User: What surface are we covering on CyaY, the iron-sulfur cluster assembly protein from Pseudoalteromonas atlantica? My binder is a nanobody.

Target: MNDSQYHQLIDDLLINLEEMLDDVEADIDYESASSILTLIFVNGSKIIINKQPPLHQLWVATKFNGHHFNYQDGLWIDERTGVEFWQFMNDAASKQAEVPVSFPRPTE

Starting binder: EVQLLESGGGEVQPGGSLRLSCAASGFTAEVIGSSWYRQAPGKQREWVSEIGRDGSTDYAESVKGRFTISRDNAKNTLYLQMSSLRAEDTAVYYCAKFVIGDDYAQYRHWGQGTLVTVKP

Predicted structure:
């Protein structure tokens, strides 16, 4: 994966997440600046998602921990746990929203 | 200056125990996770254990039940208690801390490593 492909993958992922956040019923605010997407939950907690271009990674900081995703076979996979990004986000956002949150997996 | 200083490595017989320490200093940004990794000769660095901001712990399958991660926030020190050590646990052990700054920049800091050798 070259740098241009990396940036395109992350930019598309962040756009999809923003669109999903506009449609979820849970009260989740977000801010986007300089390729960093910050989710802000009613309890004041945050999830912060940003690029790590030198590593071609996607980094996510939650209330509980930091997670670093590698692109493998069309999916972003947590290097530590092996959990896929959207499955991870469903779990993390549900915990921080304190209500069930489900992001539909992006398709074509 | 951010520093992570590991200690407690050494040689041990199979079935033995060691406690690793990682003293942290110079952190002004919020630490959201603390981890142990290891790298055996000729292998990629692999995750071993993690303790999150809320104190929750997690372990790689290969070390569950044998290793215990803990911390002392007053001393800014992370620990890894290793027991029932096996030859395959021989590696350089690194501590790492994941931090987030005020400008939402994210960093991972590594220590220099401490060698653990389990002799046959």
């Amino acid at each position: 994966m070259n740098d241009s492909q990396y940036h395109q993958l992350i930019d598309d992922l962040l756009i999809n997440l923003e669109e999903m956040l506009d449609d979820v019923e849970a009260d989740i605010d977000y801010e986007s600046a300089s390729s960093i997407l910050t989710l802000i939950f009613v309890n004041g907690s945050k999830i912060i998602i940003n690029k790590q271009p030198p590593l071609h990674q996607l980094w996510v900081a939650t209330k509980f921990n930091g997670h670093h995703f590698n692109y493998q076979d069309g999916l972003w996979i947590d290097e530590r746990t092996g959990v896929e990004f959207w499955q991870f986000m469903n779990d993390a956002a549900s915990k921080q929203a304190e209500v069930p949150v489900s992001f539909p997996r992006p398709t074509e | 200056e951010v520093q992570l200083l590991e200690s407690g490595g050494g040689e041990v017989q199979p079935g033995g125990s060691l406690r690793l320490s990682c003293a942290a200093s110079g952190f002004t940004a919020e630490v959201i996770g603390s981890s142990w990794y290891r790298q055996a000769p000729g292998k990629q660095r692999e995750w071993v254990s993690e303790i999150g901001r809320d104190g929750s712990t997690d372990y790689a399958e290969s070390v569950k039940g044998r290793f215990t991660i803990s911390r002392d926030n007053a001393k800014n020190t992370l620990y890894l208690q290793m027991s029932s050590l096996r030859a395959e646990d021989t590696a350089v052990y690194y501590c790492a801390k994941f931090v987030i700054g005020d400008d939402y920049a994210q960093y991972r800091h590594w220590g220099q490593g401490t060698l653990v050798t389990v002799k046959p």

Expert: The site spans several strands and their neighboring loops. The target's strands offer nonpolar I36, I48, W59 and A61 among polar T38, N50 and H68, while its loops add F64, N65, E79 and R80. All structures and effects of swaps here are inferred from computation, not measured. Numbering is sequential along each chain, with no antibody scheme.

User: Round 1 is G52M in the binder's CDR2. The starting design has no reliable placement on the target, so the glycine's contacts are unknown. Is the binder improved?

Expert: It appears not; the prediction is equally poor. Methionine adds a long nonpolar side chain, but the placement stays uncertain. The start remains the running best.

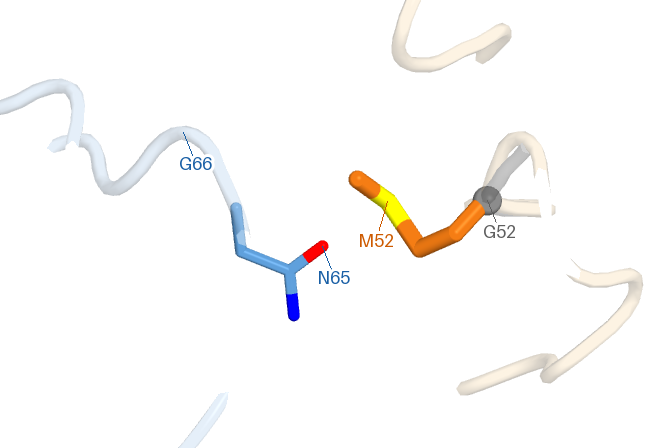
G52M near target N65 and G66, with the old binder laid onto the new pose, the old residue gray, the new orange and target residues blue. These views use one predicted model apiece and draw its polar contacts as dashes; the description keeps to bonds found in a majority of the models.

User: Round 2 is Y107L in CDR3, where the tyrosine has no known partners. Would you keep it or drop it?

Expert: Either way; predicted binding doesn't shift, so tyrosine stays. Trading the ring for a branched aliphatic group leaves the docking unresolved.

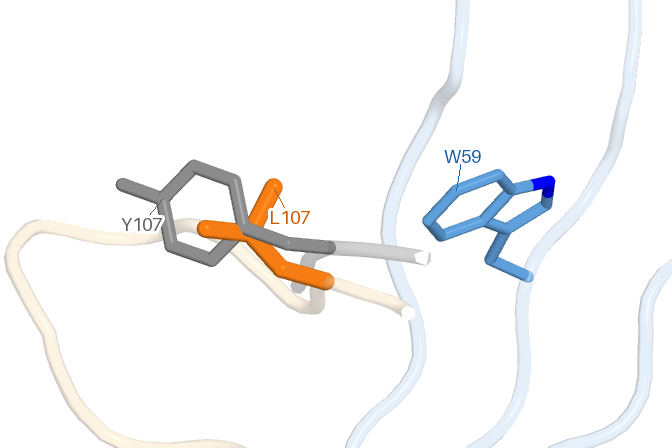
Y107L beside target W59.

User: Round 3 is Q106V, at a CDR3 glutamine whose contacts are also unknown. Should I expect a boost?

Expert: No, expect no change. With the shorter, nonpolar valine there is still no trustworthy pose.

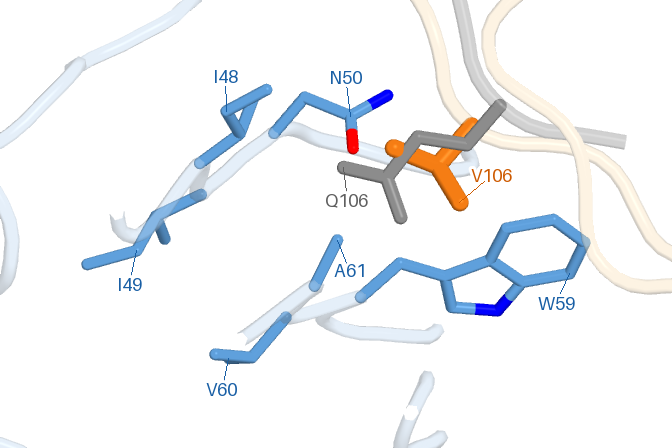
Q106V with target I48, N50, W59 and A61.

User: I'm deciding whether to order R108Q, round 4, which replaces an unplaced CDR3 arginine. Is it better or worse than the running best?

Expert: Neither; it's predicted to be about the same. Removing the positive charge doesn't settle where the binder sits.

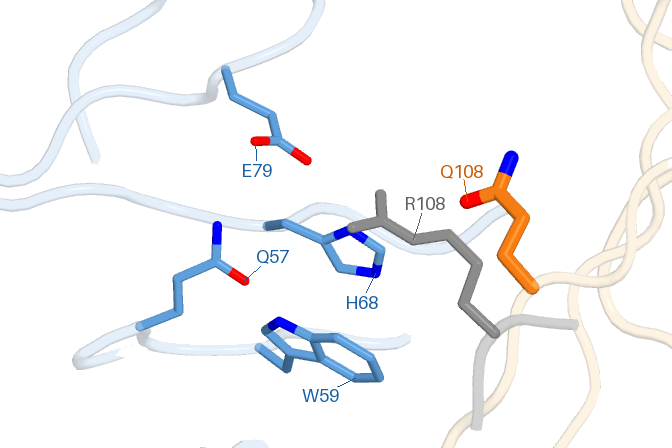
R108Q with target Q57, W59, H68 and E79.

User: Round 5 is I100W in CDR3, again with no contacts to go on. Gain, loss or neutral?

Expert: Neutral, by prediction. Tryptophan offers more surface to bury, yet no dependable interface emerges.

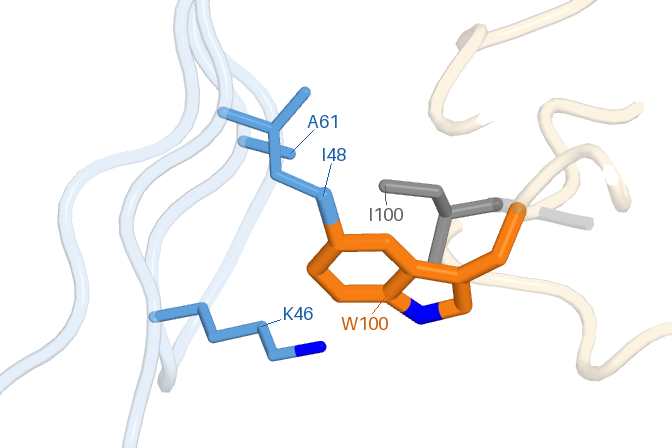
I100W with target K46, I48 and A61.

User: Round 6 tries Q106T at the unplaced CDR3 glutamine. Does that improve the binder?

Expert: It appears not; modelled binding is just as poor. Threonine resembles valine in shape but carries a hydroxyl, and it too leaves the pose undetermined.

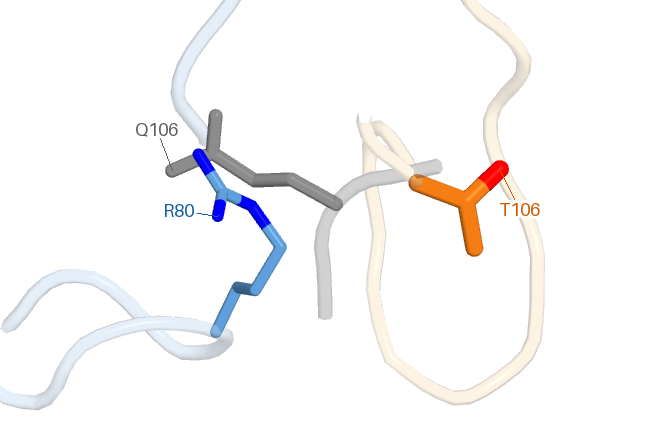
Q106T near target R80, with the old binder overlaid on the new pose.

User: Round 7 is G52Q, back at the CDR2 glycine with no assigned partners. Keep or drop?

Expert: Either way; the prediction stays poor. A polar side chain locates the binder no better than methionine does, and the start is still the running best.

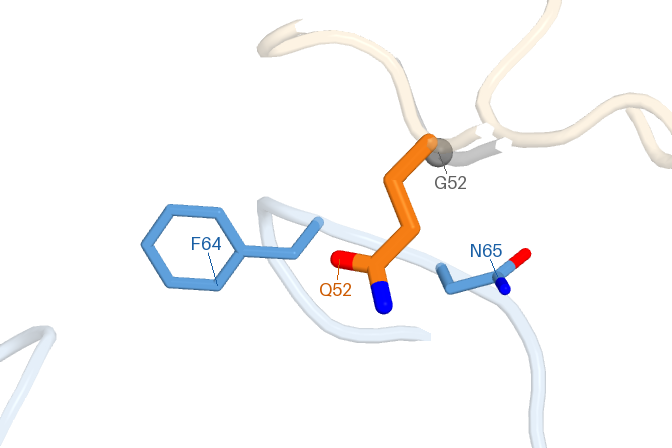
G52Q with target F64 and N65.

User: Round 8 is Y104N, replacing a CDR3 tyrosine whose contacts are unknown. Should I expect stronger binding?

Expert: Yes, a slight boost is predicted, and Y104N joins the running best. The binder now has a credible pose, in which its N104 hydrogen-bonds to target T38 and rests against target I48. A compact amide may suit this partly polar spot better than a bulky ring.

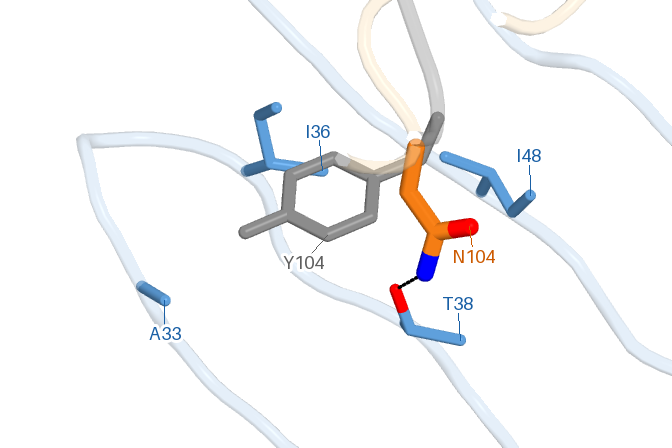
Y104N with target A33, I36, T38 and I48.

User: Round 9 is R108W. In this pose, the binder's arginine lies against target W59 and H68, hydrogen-bonds to that histidine and forms a salt bridge with target E79. Would I be ordering a better or worse binder?

Expert: Neither; the prediction is about the same, and arginine stays. The pose becomes uncertain, though, perhaps because tryptophan cannot replace the charge pairing.

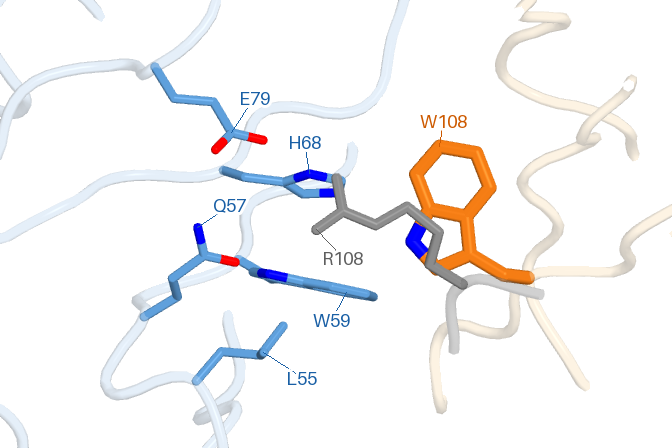
R108W with target Q57, W59, H68 and E79.

User: Round 10 is Q106P. The binder's glutamine touches target N50, W59 and A61 and hydrogen-bonds to N50 and the I48 backbone, while its own backbone bonds to target Q52. How would you label the swap?

Expert: Neutral for predicted binding, so it isn't carried forward. The binder can no longer be placed reliably, possibly because proline removes the amide and constrains the loop.

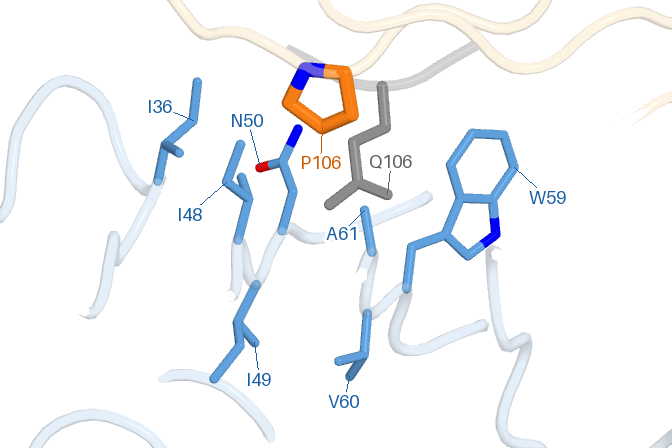
Q106P with target I48, N50, W59 and A61.

User: Round 11 is R53G in CDR2, where the arginine only grazes target T62, K63 and F64. Is this an improvement?

Expert: It appears not; computed binding hardly moves, and arginine stays. Confidence in the pose is lost. Glycine may loosen the loop, but such faint contacts explain little.

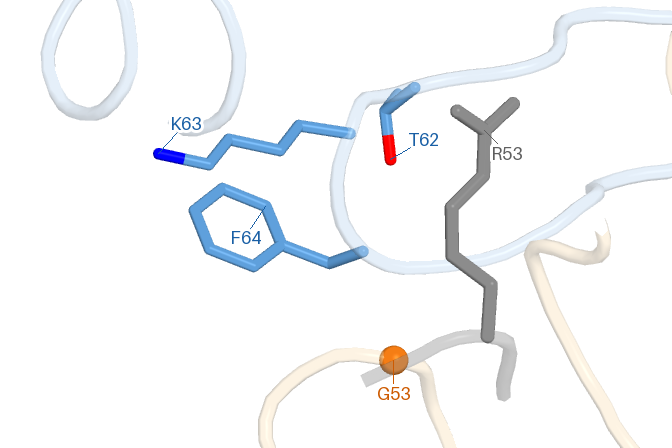
R53G with target T62, K63 and F64.

User: Round 12 is Y107E. The binder's tyrosine just brushes target W59. Would you keep this one?

Expert: Either way; predicted binding is level, so the running best still carries only Y104N. Glutamate also just brushes W59. Binder D54, F98 and Q106 gain packing on target F64, N65 and V60 respectively, while binder D58 loses its salt bridge to target R80. These changes may offset one another.

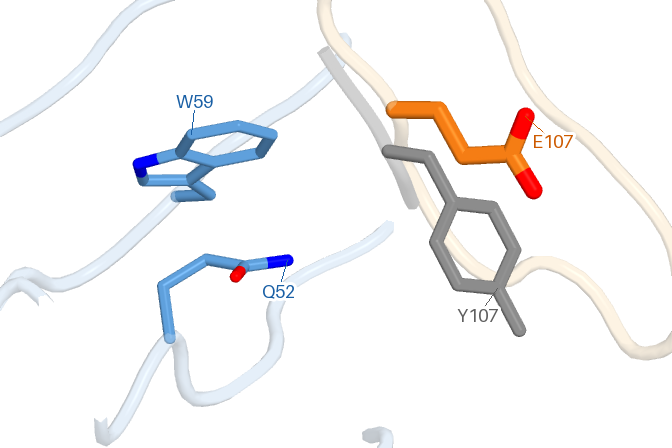
Y107E with target Q52 and W59.

User: Round 13 is Y107S, at the same tyrosine on the fringe of target W59. Is a boost likely?

Expert: Yes, a slight one is predicted, and Y107S is carried forward. Serine hardly reaches W59 either. Elsewhere, binder N104 gains contact with target I36, and binder R108 stops packing against W59. The benefit may be indirect, with a small residue letting CDR3 settle differently.

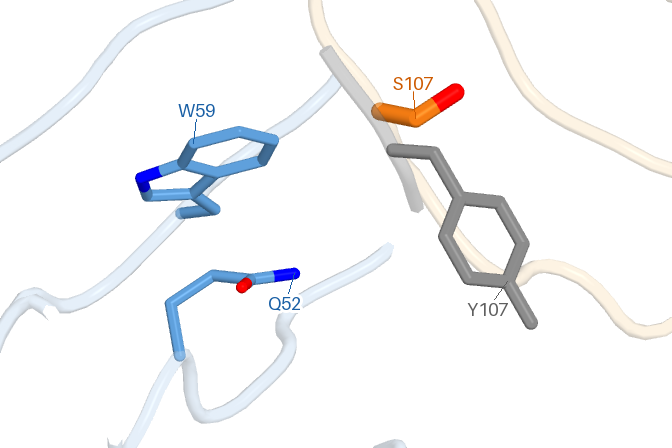
Y107S with target Q52 and W59.

User: Round 14 is I32Q in CDR1, where isoleucine sits against target A61. Before I order it, is it better or worse than the running best?

Expert: Neither; it's predicted to be about the same, and isoleucine stays. The binder adopts a different pose, with the glutamine skimming target K63, so this says little about what the original spot prefers.

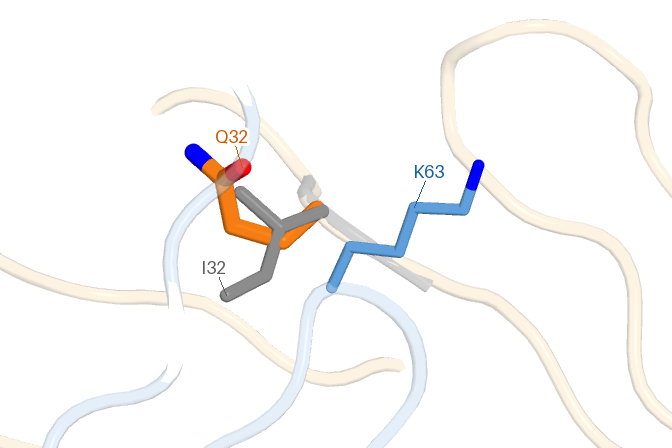
I32Q near target K63, with the old binder superimposed on the new pose.

User: Round 15 is Q106W. The binder's glutamine still has its hydrogen bonds and lies against target N50, W59 and A61. Gain, loss or neutral?

Expert: Loss; predicted binding is worse, and the swap is dropped. No reliable pose remains. The rigid indole is probably too bulky here, and it cannot reproduce the amide's hydrogen bonding.

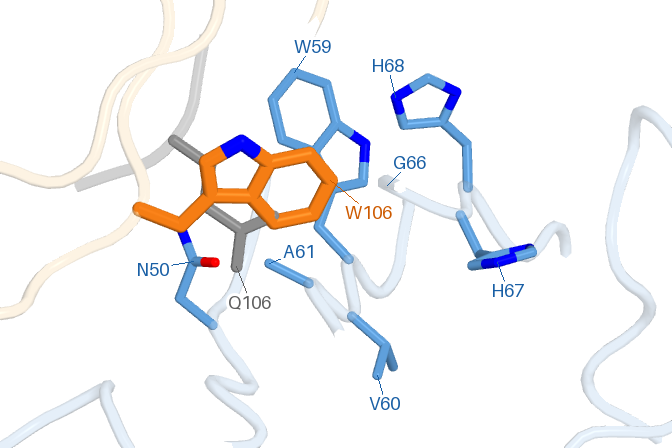
Q106W with target N50, W59, A61 and H68.

User: Round 16 is Q106M, replacing that same glutamine, whose side chain bonds to target N50 and the I48 backbone. Is the binder improved?

Expert: It appears so; predicted binding is far better, and Q106M joins the running best. Methionine nestles against target I48, I49, N50, W59, V60 and A61, and its backbone hydrogen-bonds to N50. Binder Y37 gains a hydrogen bond to target E79, and binder R108 regains its packing on W59. Hydrogen bonds from binder E50 to target N65 and from binder R53 to the target K63 backbone are lost.

A flexible nonpolar chain likely fills this largely hydrophobic patch better than an amide, a bulky indole or proline. Valine and threonine may be too short, although those swaps come on the unplaced starting design.

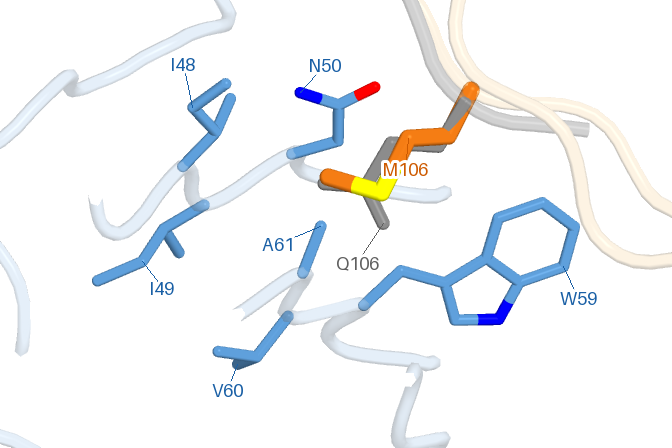
Q106M with target I48, I49, N50, W59, V60 and A61.

User: Round 17 is S107V. The binder's serine makes only glancing contact with target W59. Keep or drop?

Expert: Drop it; predicted binding suffers badly. Valine's contact with W59 is just as faint, but the interface shifts. Binder I32, E50 and R53 lose packing on target A61, N65 and F64 respectively. In exchange, binder I100 meets target A61, binder R53 bonds to the target K63 backbone, and the backbone of binder M106 bonds to target Q52. Valine's branching close to the backbone may reshape CDR3, though the contacts don't explain so large a decline.

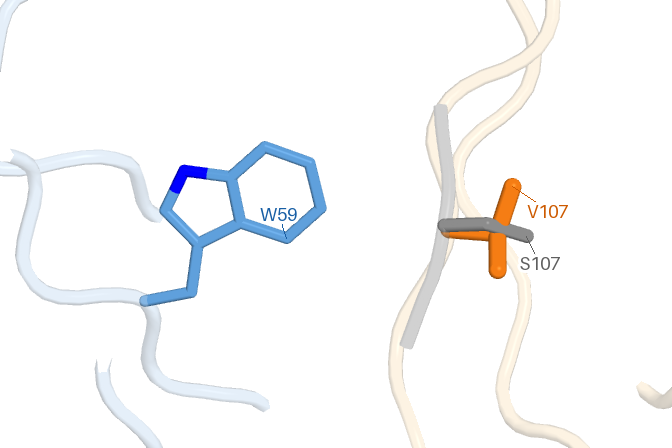
S107V beside target W59.

User: Round 18 is A105S in CDR3, where alanine lightly touches target I36 and N50. Should I expect a boost?

Expert: No, expect no change, so alanine stays. Serine touches the same residues just as lightly, and its hydroxyl seems to find no partner. Binder R53 and M106 lose packing on target K63 and I49 respectively, at no evident cost.

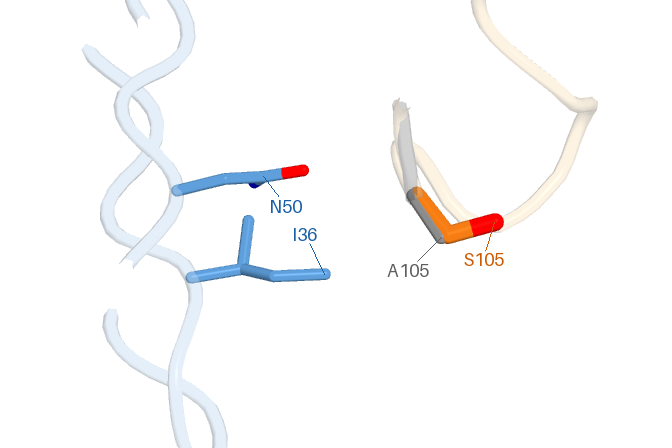
A105S with target I36 and N50.

User: Which design is best overall?

Expert: The one carrying Y104N, Q106M and Y107S. It is predicted to bind far better than the start, with moderate confidence in the modelled interface.

Its sequence: EVQLLESGGGEVQPGGSLRLSCAASGFTAEVIGSSWYRQAPGKQREWVSEIGRDGSTDYAESVKGRFTISRDNAKNTLYLQMSSLRAEDTAVYYCAKFVIGDDNAMSRHWGQGTLVTVKP

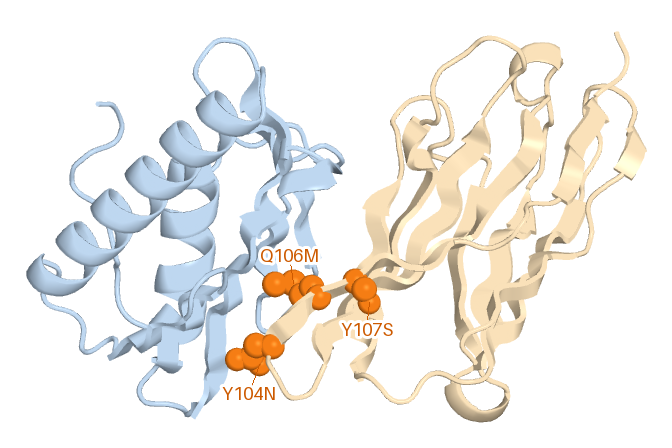
The whole final complex, with the target pale blue, the binder pale orange and side chains that differ from the start as orange spheres.

User: What does this target want from a binder?

Expert: The predictions favor a CDR3 that fits closely against the strands. Above all, they favor a flexible nonpolar side chain, methionine, at binder position 106, against the target patch around I48, W59 and A61. Smaller benefits come from a compact hydrogen-bonding residue at binder 104, facing target T38, and from serine at binder 107.

Around that core, binder F98 lies against target W59, G66 and H68, binder I100 against target I48, and binder I32 against target A61 and N65. Charges pair at the loops, binder R108 with target E79 and binder E50 and D58 with target R80, supported by framework Y37 and W47. Binder R53 and D54 cover target F64. These contacts suggest nonpolar groups over the strands and complementary charges at the loops, though most are untested by swaps.

The predictions argue against tryptophan at binder 106 and especially valine at 107, a position that matters despite scarcely touching the target. They also give reason for caution with proline at 106, glycine at 53 and tryptophan at 108, which bring no gain and leave the binder's placement uncertain.